# Side-chain swaps in a minibinder against a DJ-1/PfpI protein

The starting design is a 91-residue minibinder that pairs its first strand with a strand of the target and lays three helices on the surrounding surface. The target is a DJ-1/PfpI domain-containing protein from Endogonaceae, possibly just one domain of it.

Target sequence: MSQKRALVLITDGADEIQVTVTANVLRRANINVVVAGVALKNPAYAECSRGVKIIPDISFEHKTPDWDQVGSQ

Starting design: SSEELEELLSLVRDFLEDGVVIIHLPRKKMSEETERVIDAIFEFIREWFRERGLAPALGSSSRKVYVEWGDDNFEDFIRMLNDLLEIVKSQ

Co-folded model of the target and the binder:
């Protein structure tokens, strides 16, 4: 039977205990878990709500279009 | 960039078809950029259900599982995680 899959999307400010428990519990249940960072300030890690840094399996950067950044944001 | 958003949505699509998707939302206010990305993911998931003739409601309808989680209640979180495990094992 093929391994079941789970995608765990995380952002900066997520609760590190809950994120870690989600990944741990699902992986212990032999589920193929991918932790993906979304719009992280630093794509190398998610800075969680209490300052713990979690390195995602993959990371996606989604910035506002930067053609001619006009300074209103 | 838009290419990275398309890659993310493609990944979400793959897991919706044969797995589960869980989003851990921040406990604090999101930046506008983060909100736009999260909203785009929500819109994509809603359209994915609609294309298949499913109700636009999020969740475990039709044996596909999607969870948004931002509650700080740990007991509720553990209960949600146990429910998710039961759904995944039944598929």
């Amino acid at each position: 039977m093929s391994q079941k899959r789970a995608l765990v999307l995380i952002t900066d400010g997520a609760d590190e205990i809950q994120v870690t428990v989600t990944a741990n519990v699902l992986r212990r249940a032999n589920i193929n878990v991918v932790v993906a960072g979304v719009a992280l300030k630093n794509p190398a890690y998610a800075e969680c709500s209490r300052g713990v840094k979690i390195i995602p399996d993959i990371s996606f950067e989604h910035k506002t279009p930067d053609w001619d950044q006009v300074g209103s944001q | 960039s838009s290419e990275e958003l398309e890659e993310l949505l493609s990944l979400v699509r793959d897991f919706l078809e044969d797995g589960v998707v869980i989003i851990h939302l921040p406990r604090k206010k999101m930046s506008e950029e983060t909100e736009r990305v999260i909203d785009a993911i929500f819109e994509f998931i809603r359209e994915w259900f609609r294309e298949r003739g499913l109700a636009p409601a999020l969740g475990s309808s039709s044996r596909k599982v999607y969870v948004e989680w931002g509650d700080d209640n740990f007991e509720d979180f553990i209960r949600m995680l146990n429910d998710l495990l039961e759904i995944v094992k039944s598929q």

The binder's V20, I22 and H24 form backbone hydrogen bonds with target R5, L7 and L9. Its first helix covers target L7, V38 and F60, its second reaches target T11 and H62, and its third lies along the target helix bearing V21 and V25.

Nothing here is measured in a lab: every structure and outcome is a computed prediction. Each variant is compared with the parent, the best design so far. Residues are the binder's unless marked as the target's.

## 1. V12W and F15E

In your view, does V12W with F15E make the modelled binder stick better? No, it makes predicted binding far worse.

Both sit in the first helix, where V12 grazes target L7 and L9, and F15 covers target R5, A6, L7 and V34. The variant finds no reliable pose. Added bulk or a charge on this greasy patch could be responsible.

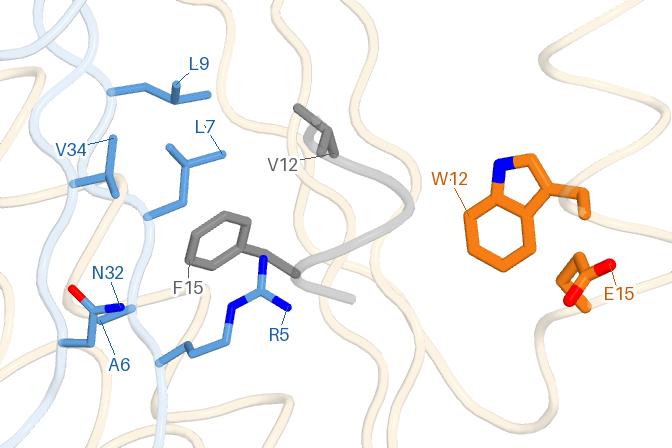
V12W and F15E laid onto the parent's pose near target L7 and V34, with old side chains gray, new ones orange and target residues blue. These views use one predicted model apiece and draw its polar contacts as dashes; some don't hold up in repeat predictions, and the text doesn't count them.

## 2. S1D

Does the S1D variant gain or lose predicted affinity? Neither; it is about conserved.

At the chain's tip, serine brushes target E61, H62 and K63, and aspartate brushes only H62. The position seems too peripheral to matter much.

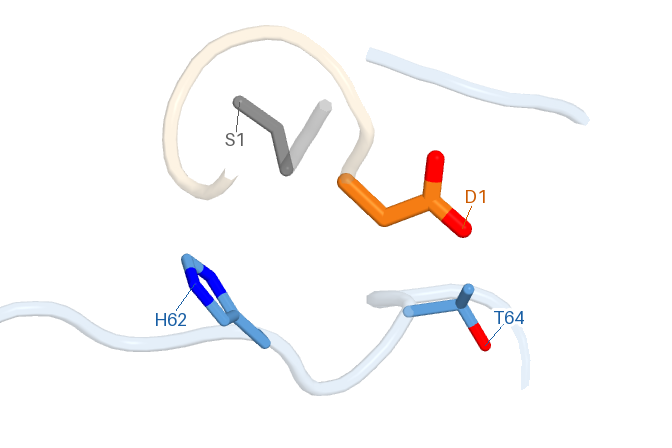
S1D with target H62 and T64.

## 3. D18R

Does D18R improve predicted binding, or is it a liability? It improves it, and the variant becomes the parent.

In the loop before the first strand, D18 forms a salt bridge with target R5. Arginine instead packs against R5 and hydrogen-bonds to it through the backbone, while D14 takes over the salt bridge and L85 loses target L26. The new contacts may outweigh having two positive charges close together.

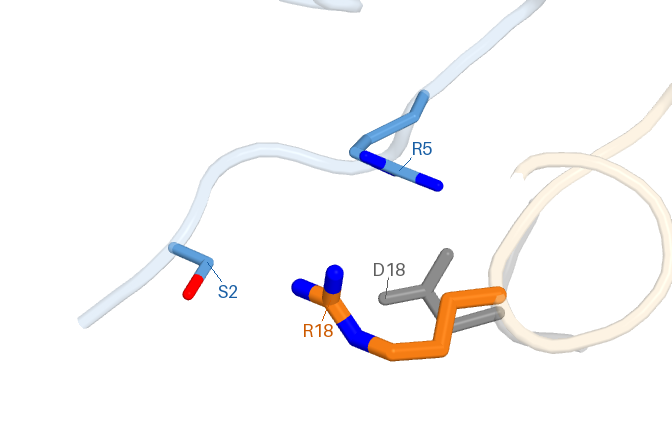
D18R with target S2 and R5.

## 4. E4M and F15M

I need a binder modelled to be at least as good as the parent. Does E4M with F15M clear that bar? No, it falls far short.

In the first helix, M4 replaces a charge near the target's acidic E61 and packs on target F60 and E61. M15 keeps target R5 and L7 but loses A6 and V34, and R18's backbone bond disappears. A flexible chain may cover this patch less well than a ring, though neither swap is isolated.

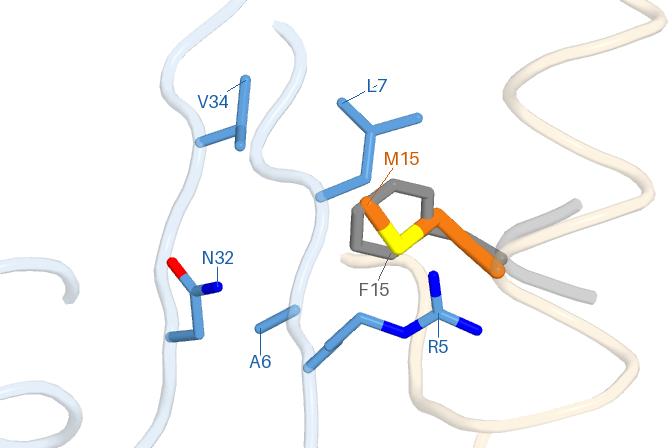
F15M with target R5, A6, L7 and V34.

## 5. F15G and V21I

Is the variant with F15G and V21I predicted to bind more strongly? No, it appears to bind far more weakly.

No dependable pose emerges. Glycine removes the ring and tends to loosen helices, which seems a likelier cause than enlarging V21, a strand residue only lightly touching target L7 and L9.

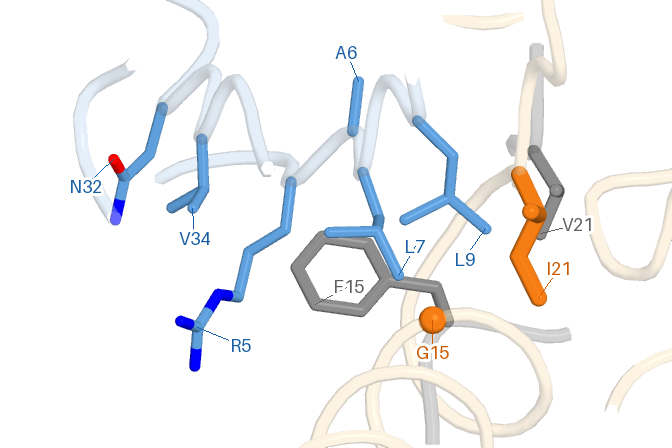
F15G and V21I with target L7, L9 and V34.

## 6. D14K

Does D14K help the binder stick in the prediction? No, modelled binding stays roughly where it was.

This first-helix swap gives up the salt bridge to target R5 but keeps the backbone hydrogen bond. The bridge therefore seems dispensable, and unlikely to explain the gain from D18R by itself.

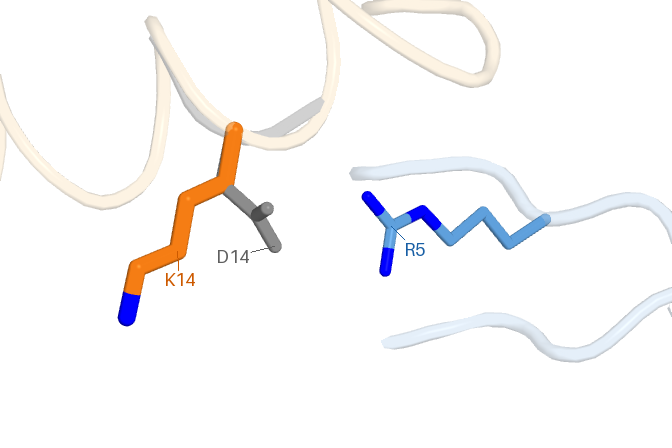
D14K with target R5.

## 7. P26N

Is predicted affinity gained or lost with P26N? Neither; it holds about steady.

Just past the first strand, asparagine keeps proline's packing on target G13 and adds a hydrogen bond to its backbone. H24 and K29 gain bonds to target T11 and S49, respectively. Such bonds may merely replace bonds to water, and the parent keeps P26.

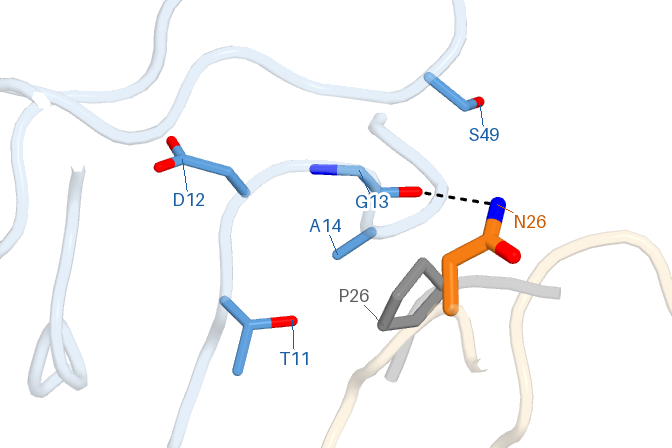
P26N with target T11, G13 and S49.

## 8. R18K and G70L

Is R18K with G70L a predicted improvement or a liability? It's a liability.

Lysine keeps the backbone bond to target R5 but loses arginine's packing. In a loop, G70 is only just in reach of target D15 and Q18, whereas leucine presses on target D15 and S49. Either the lost packing or a greasy group against polar residues could be the cost.

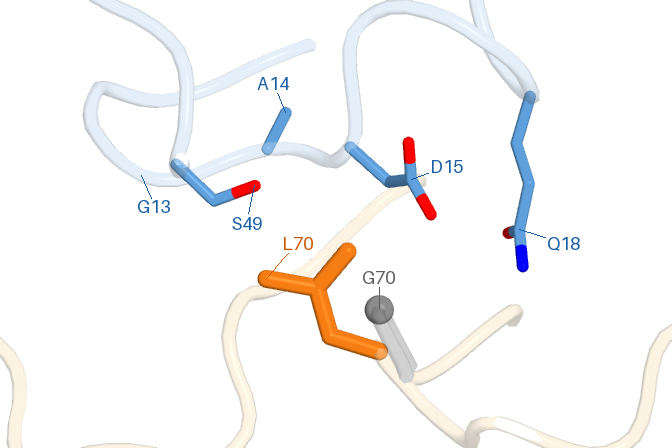
G70L with target D15, Q18 and S49.

## 9. L85I

Does the L85I variant at least match the parent's predicted binding? No, it falls short.

In the third helix, leucine rests on target V25, while isoleucine shifts to target L26 and A29. R27 gains a salt bridge with target D15, without rescuing the result. Branching next to the backbone may fit this site less well.

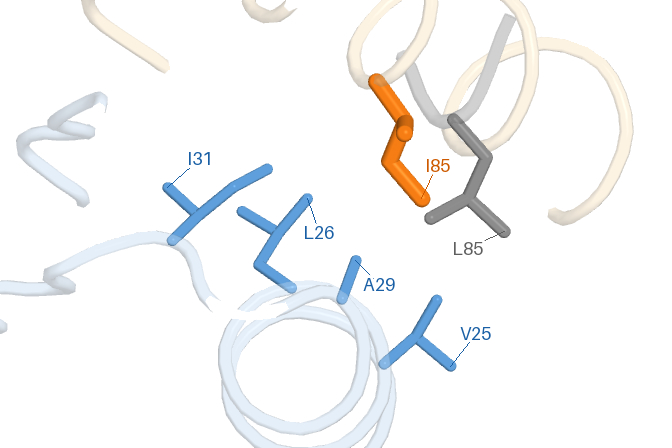
L85I with target V25, L26 and A29.

## 10. E4D and L8K

Is stronger binding predicted for E4D with L8K? No, it appears far weaker.

In the first helix, D4 leaves a negative charge beside target E61, as before. L8 packs on target V38 and F60, but lysine holds only F60, although L11 picks up target I58. Charge at this hydrophobic site is the likelier culprit.

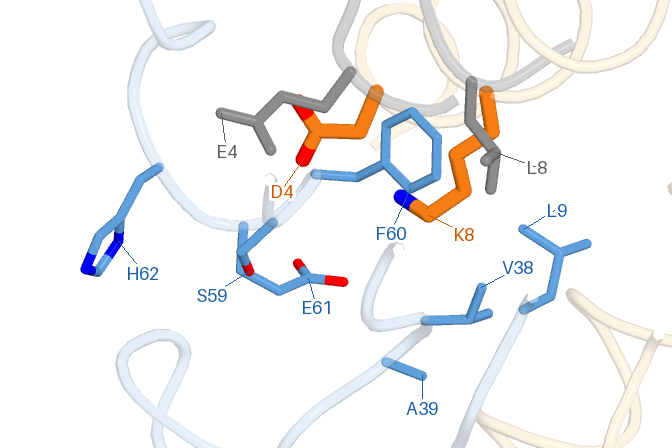
L8K and E4D with target V38, F60 and E61.

## 11. E33Y and I38Q

Would you expect E33Y with I38Q to make the binder stick better? No, predicted binding gets far worse.

Both lie in the second helix. Tyrosine trades glutamate's packing and hydrogen bond at target K63 for contacts with target A39, H62, P65 and W67. Q38 still meets target T11, now with a polar side chain. The contacts don't explain the drop.

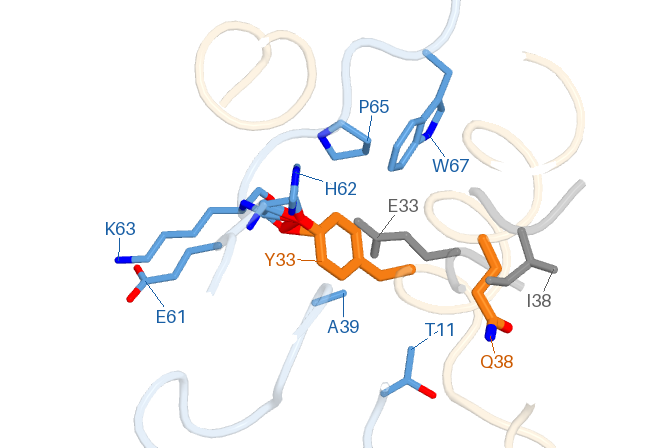
E33Y and I38Q with target T11, H62, K63 and W67.

## 12. E33V

Does E33V alone gain or lose modelled affinity? Neither; it is roughly conserved.

Valine also gives up target K63, resting on target H62 instead, while R36 reaches target W67. The previous drop thus probably comes from tyrosine's bulk or from I38Q, rather than from losing glutamate.

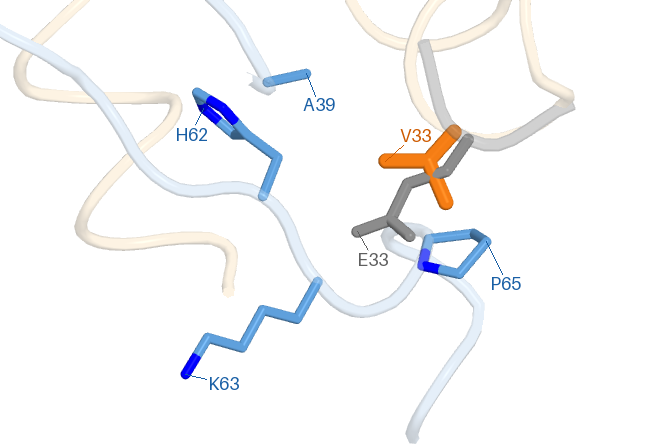
E33V with target H62 and K63.

## 13. L5F and F77W

Does L5F with F77W help or harm predicted binding? It harms it.

Position 5, in the first helix, makes no consistent target contact either way. In the third helix, F77 packs on target Q18, V21 and T22, and tryptophan loses T22, which W69 picks up. The larger ring may fit poorly, though L5F could act through the binder's fold.

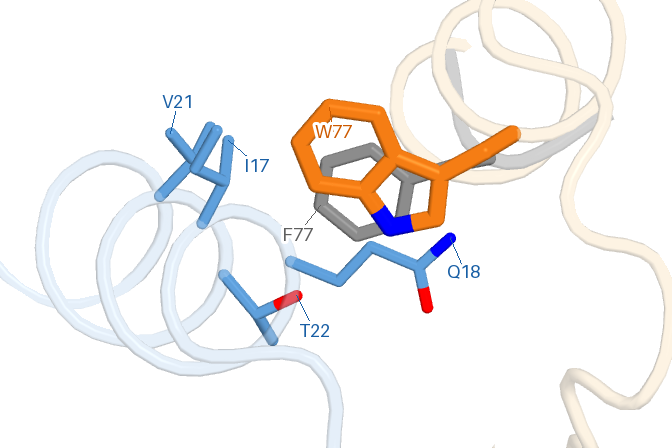
F77W with target Q18, V21 and T22.

## 14. L85F

Is L85F predicted to bind at least as well as the parent? No, it falls far short.

Phenylalanine leaves target V25 and packs only on target A29. Together with L85I, this suggests that the site needs leucine's shape as well as its hydrophobicity.

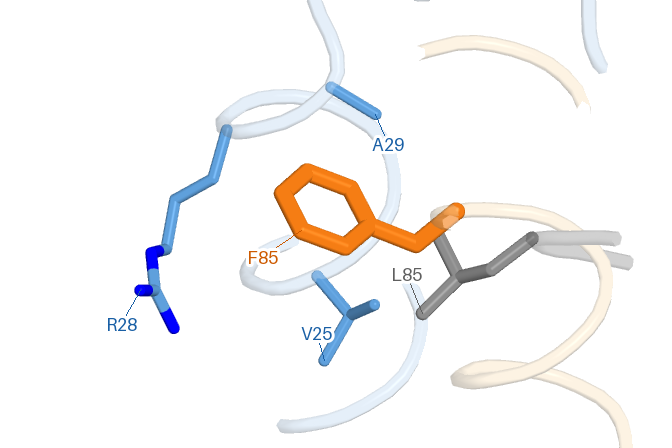
L85F with target V25, R28 and A29.

## 15. F15Y and V21A

Does F15Y with V21A bind more strongly in the prediction? No, it appears to bind far more weakly.

The variant settles into no trustworthy pose. Tyrosine may bury a hydroxyl near target L7 and V34, and alanine may weaken the first strand. Every variant lacking F15 so far fares badly, though each carries a second swap.

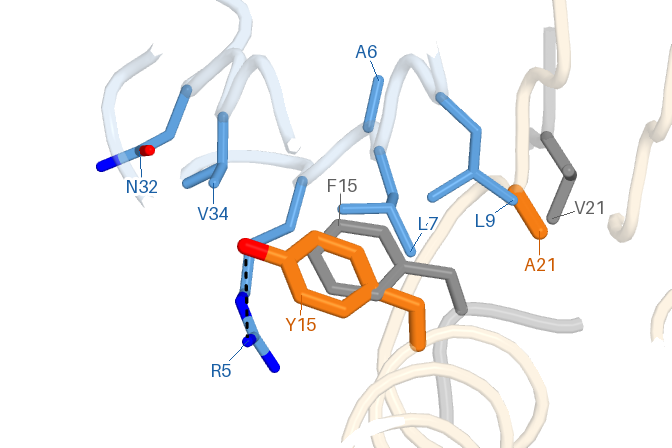
F15Y and V21A with target L7, L9 and V34.

## 16. E4Q

Does E4Q give the modelled binder a better grip? No, predicted binding stays about the same.

Glutamine removes the like-charge pairing with target E61, packs on it and hydrogen-bonds to its backbone. Position 4 seems tolerant, which points toward F15M and L8K in the earlier pairs.

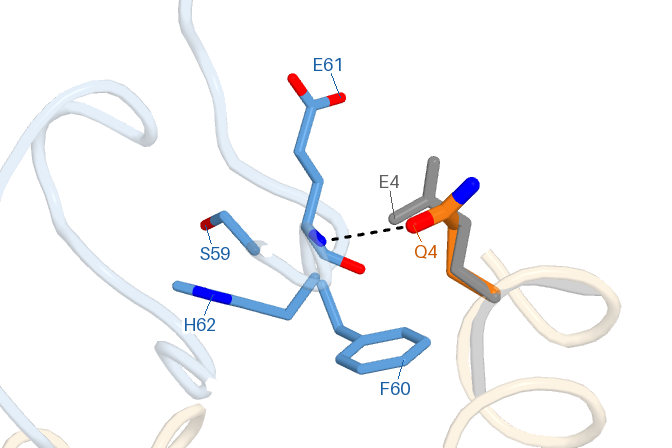
E4Q with target F60 and E61.

## 17. L25I and V88I

Does L25I with V88I gain or lose predicted affinity? It gains, and becomes the parent.

On the first strand, L25 skims target T11 and A14, while I25 has no lasting target contact. In the third helix, I88 packs on target K4 and I31, as valine does. H24 gains target A14 and D15 but loses its bond to target T22, and I23 loses target L9. A resettled strand or fuller packing at 88 could explain the gain; the swaps are not tested apart.

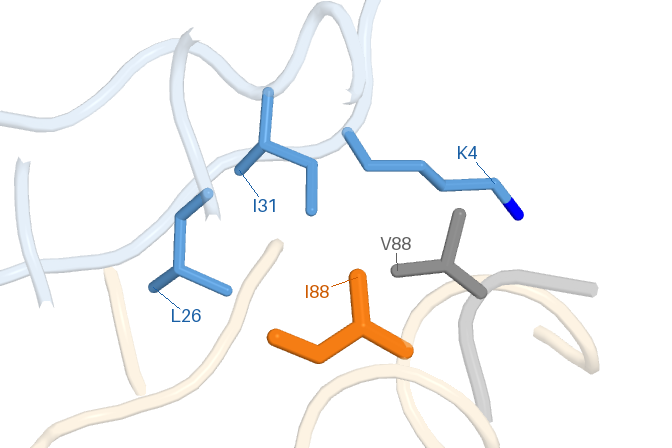
V88I with target K4, L26 and I31.

## What the target wants

The best design carries D18R, L25I and V88I. It is predicted to bind far better than the start, with a confidently modelled interface.

Final design: SSEELEELLSLVRDFLERGVVIIHIPRKKMSEETERVIDAIFEFIREWFRERGLAPALGSSSRKVYVEWGDDNFEDFIRMLNDLLEIIKSQ

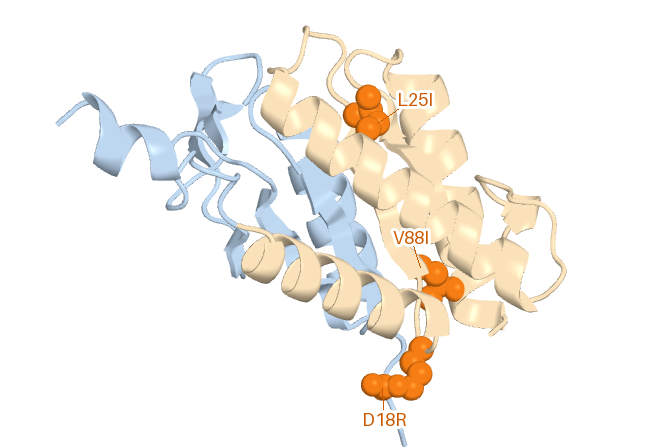
The final complex, with the target pale blue, the binder pale orange and side chains that differ from the start as orange spheres.

The predictions favor a binder that pairs V20, I22 and H24 with the target's R5-to-L9 strand and flanks it with well-fitted hydrophobic side chains. That means phenylalanine at 15 over target L7 and V34, leucine at 8 on target V38 and F60, and F77, L81 and L85 along the target helix. Of these, only 85 is tested by single swaps. Arginine is favored at 18, and isoleucines at 25 and 88 as a pair.

Positions 1, 4, 14, 26 and 33 each tolerate a swap without a clear gain. The predictions argue against replacing F15 or L85 and, less directly, against charge at 8, a larger ring at 77, or adding contacts for their own sake.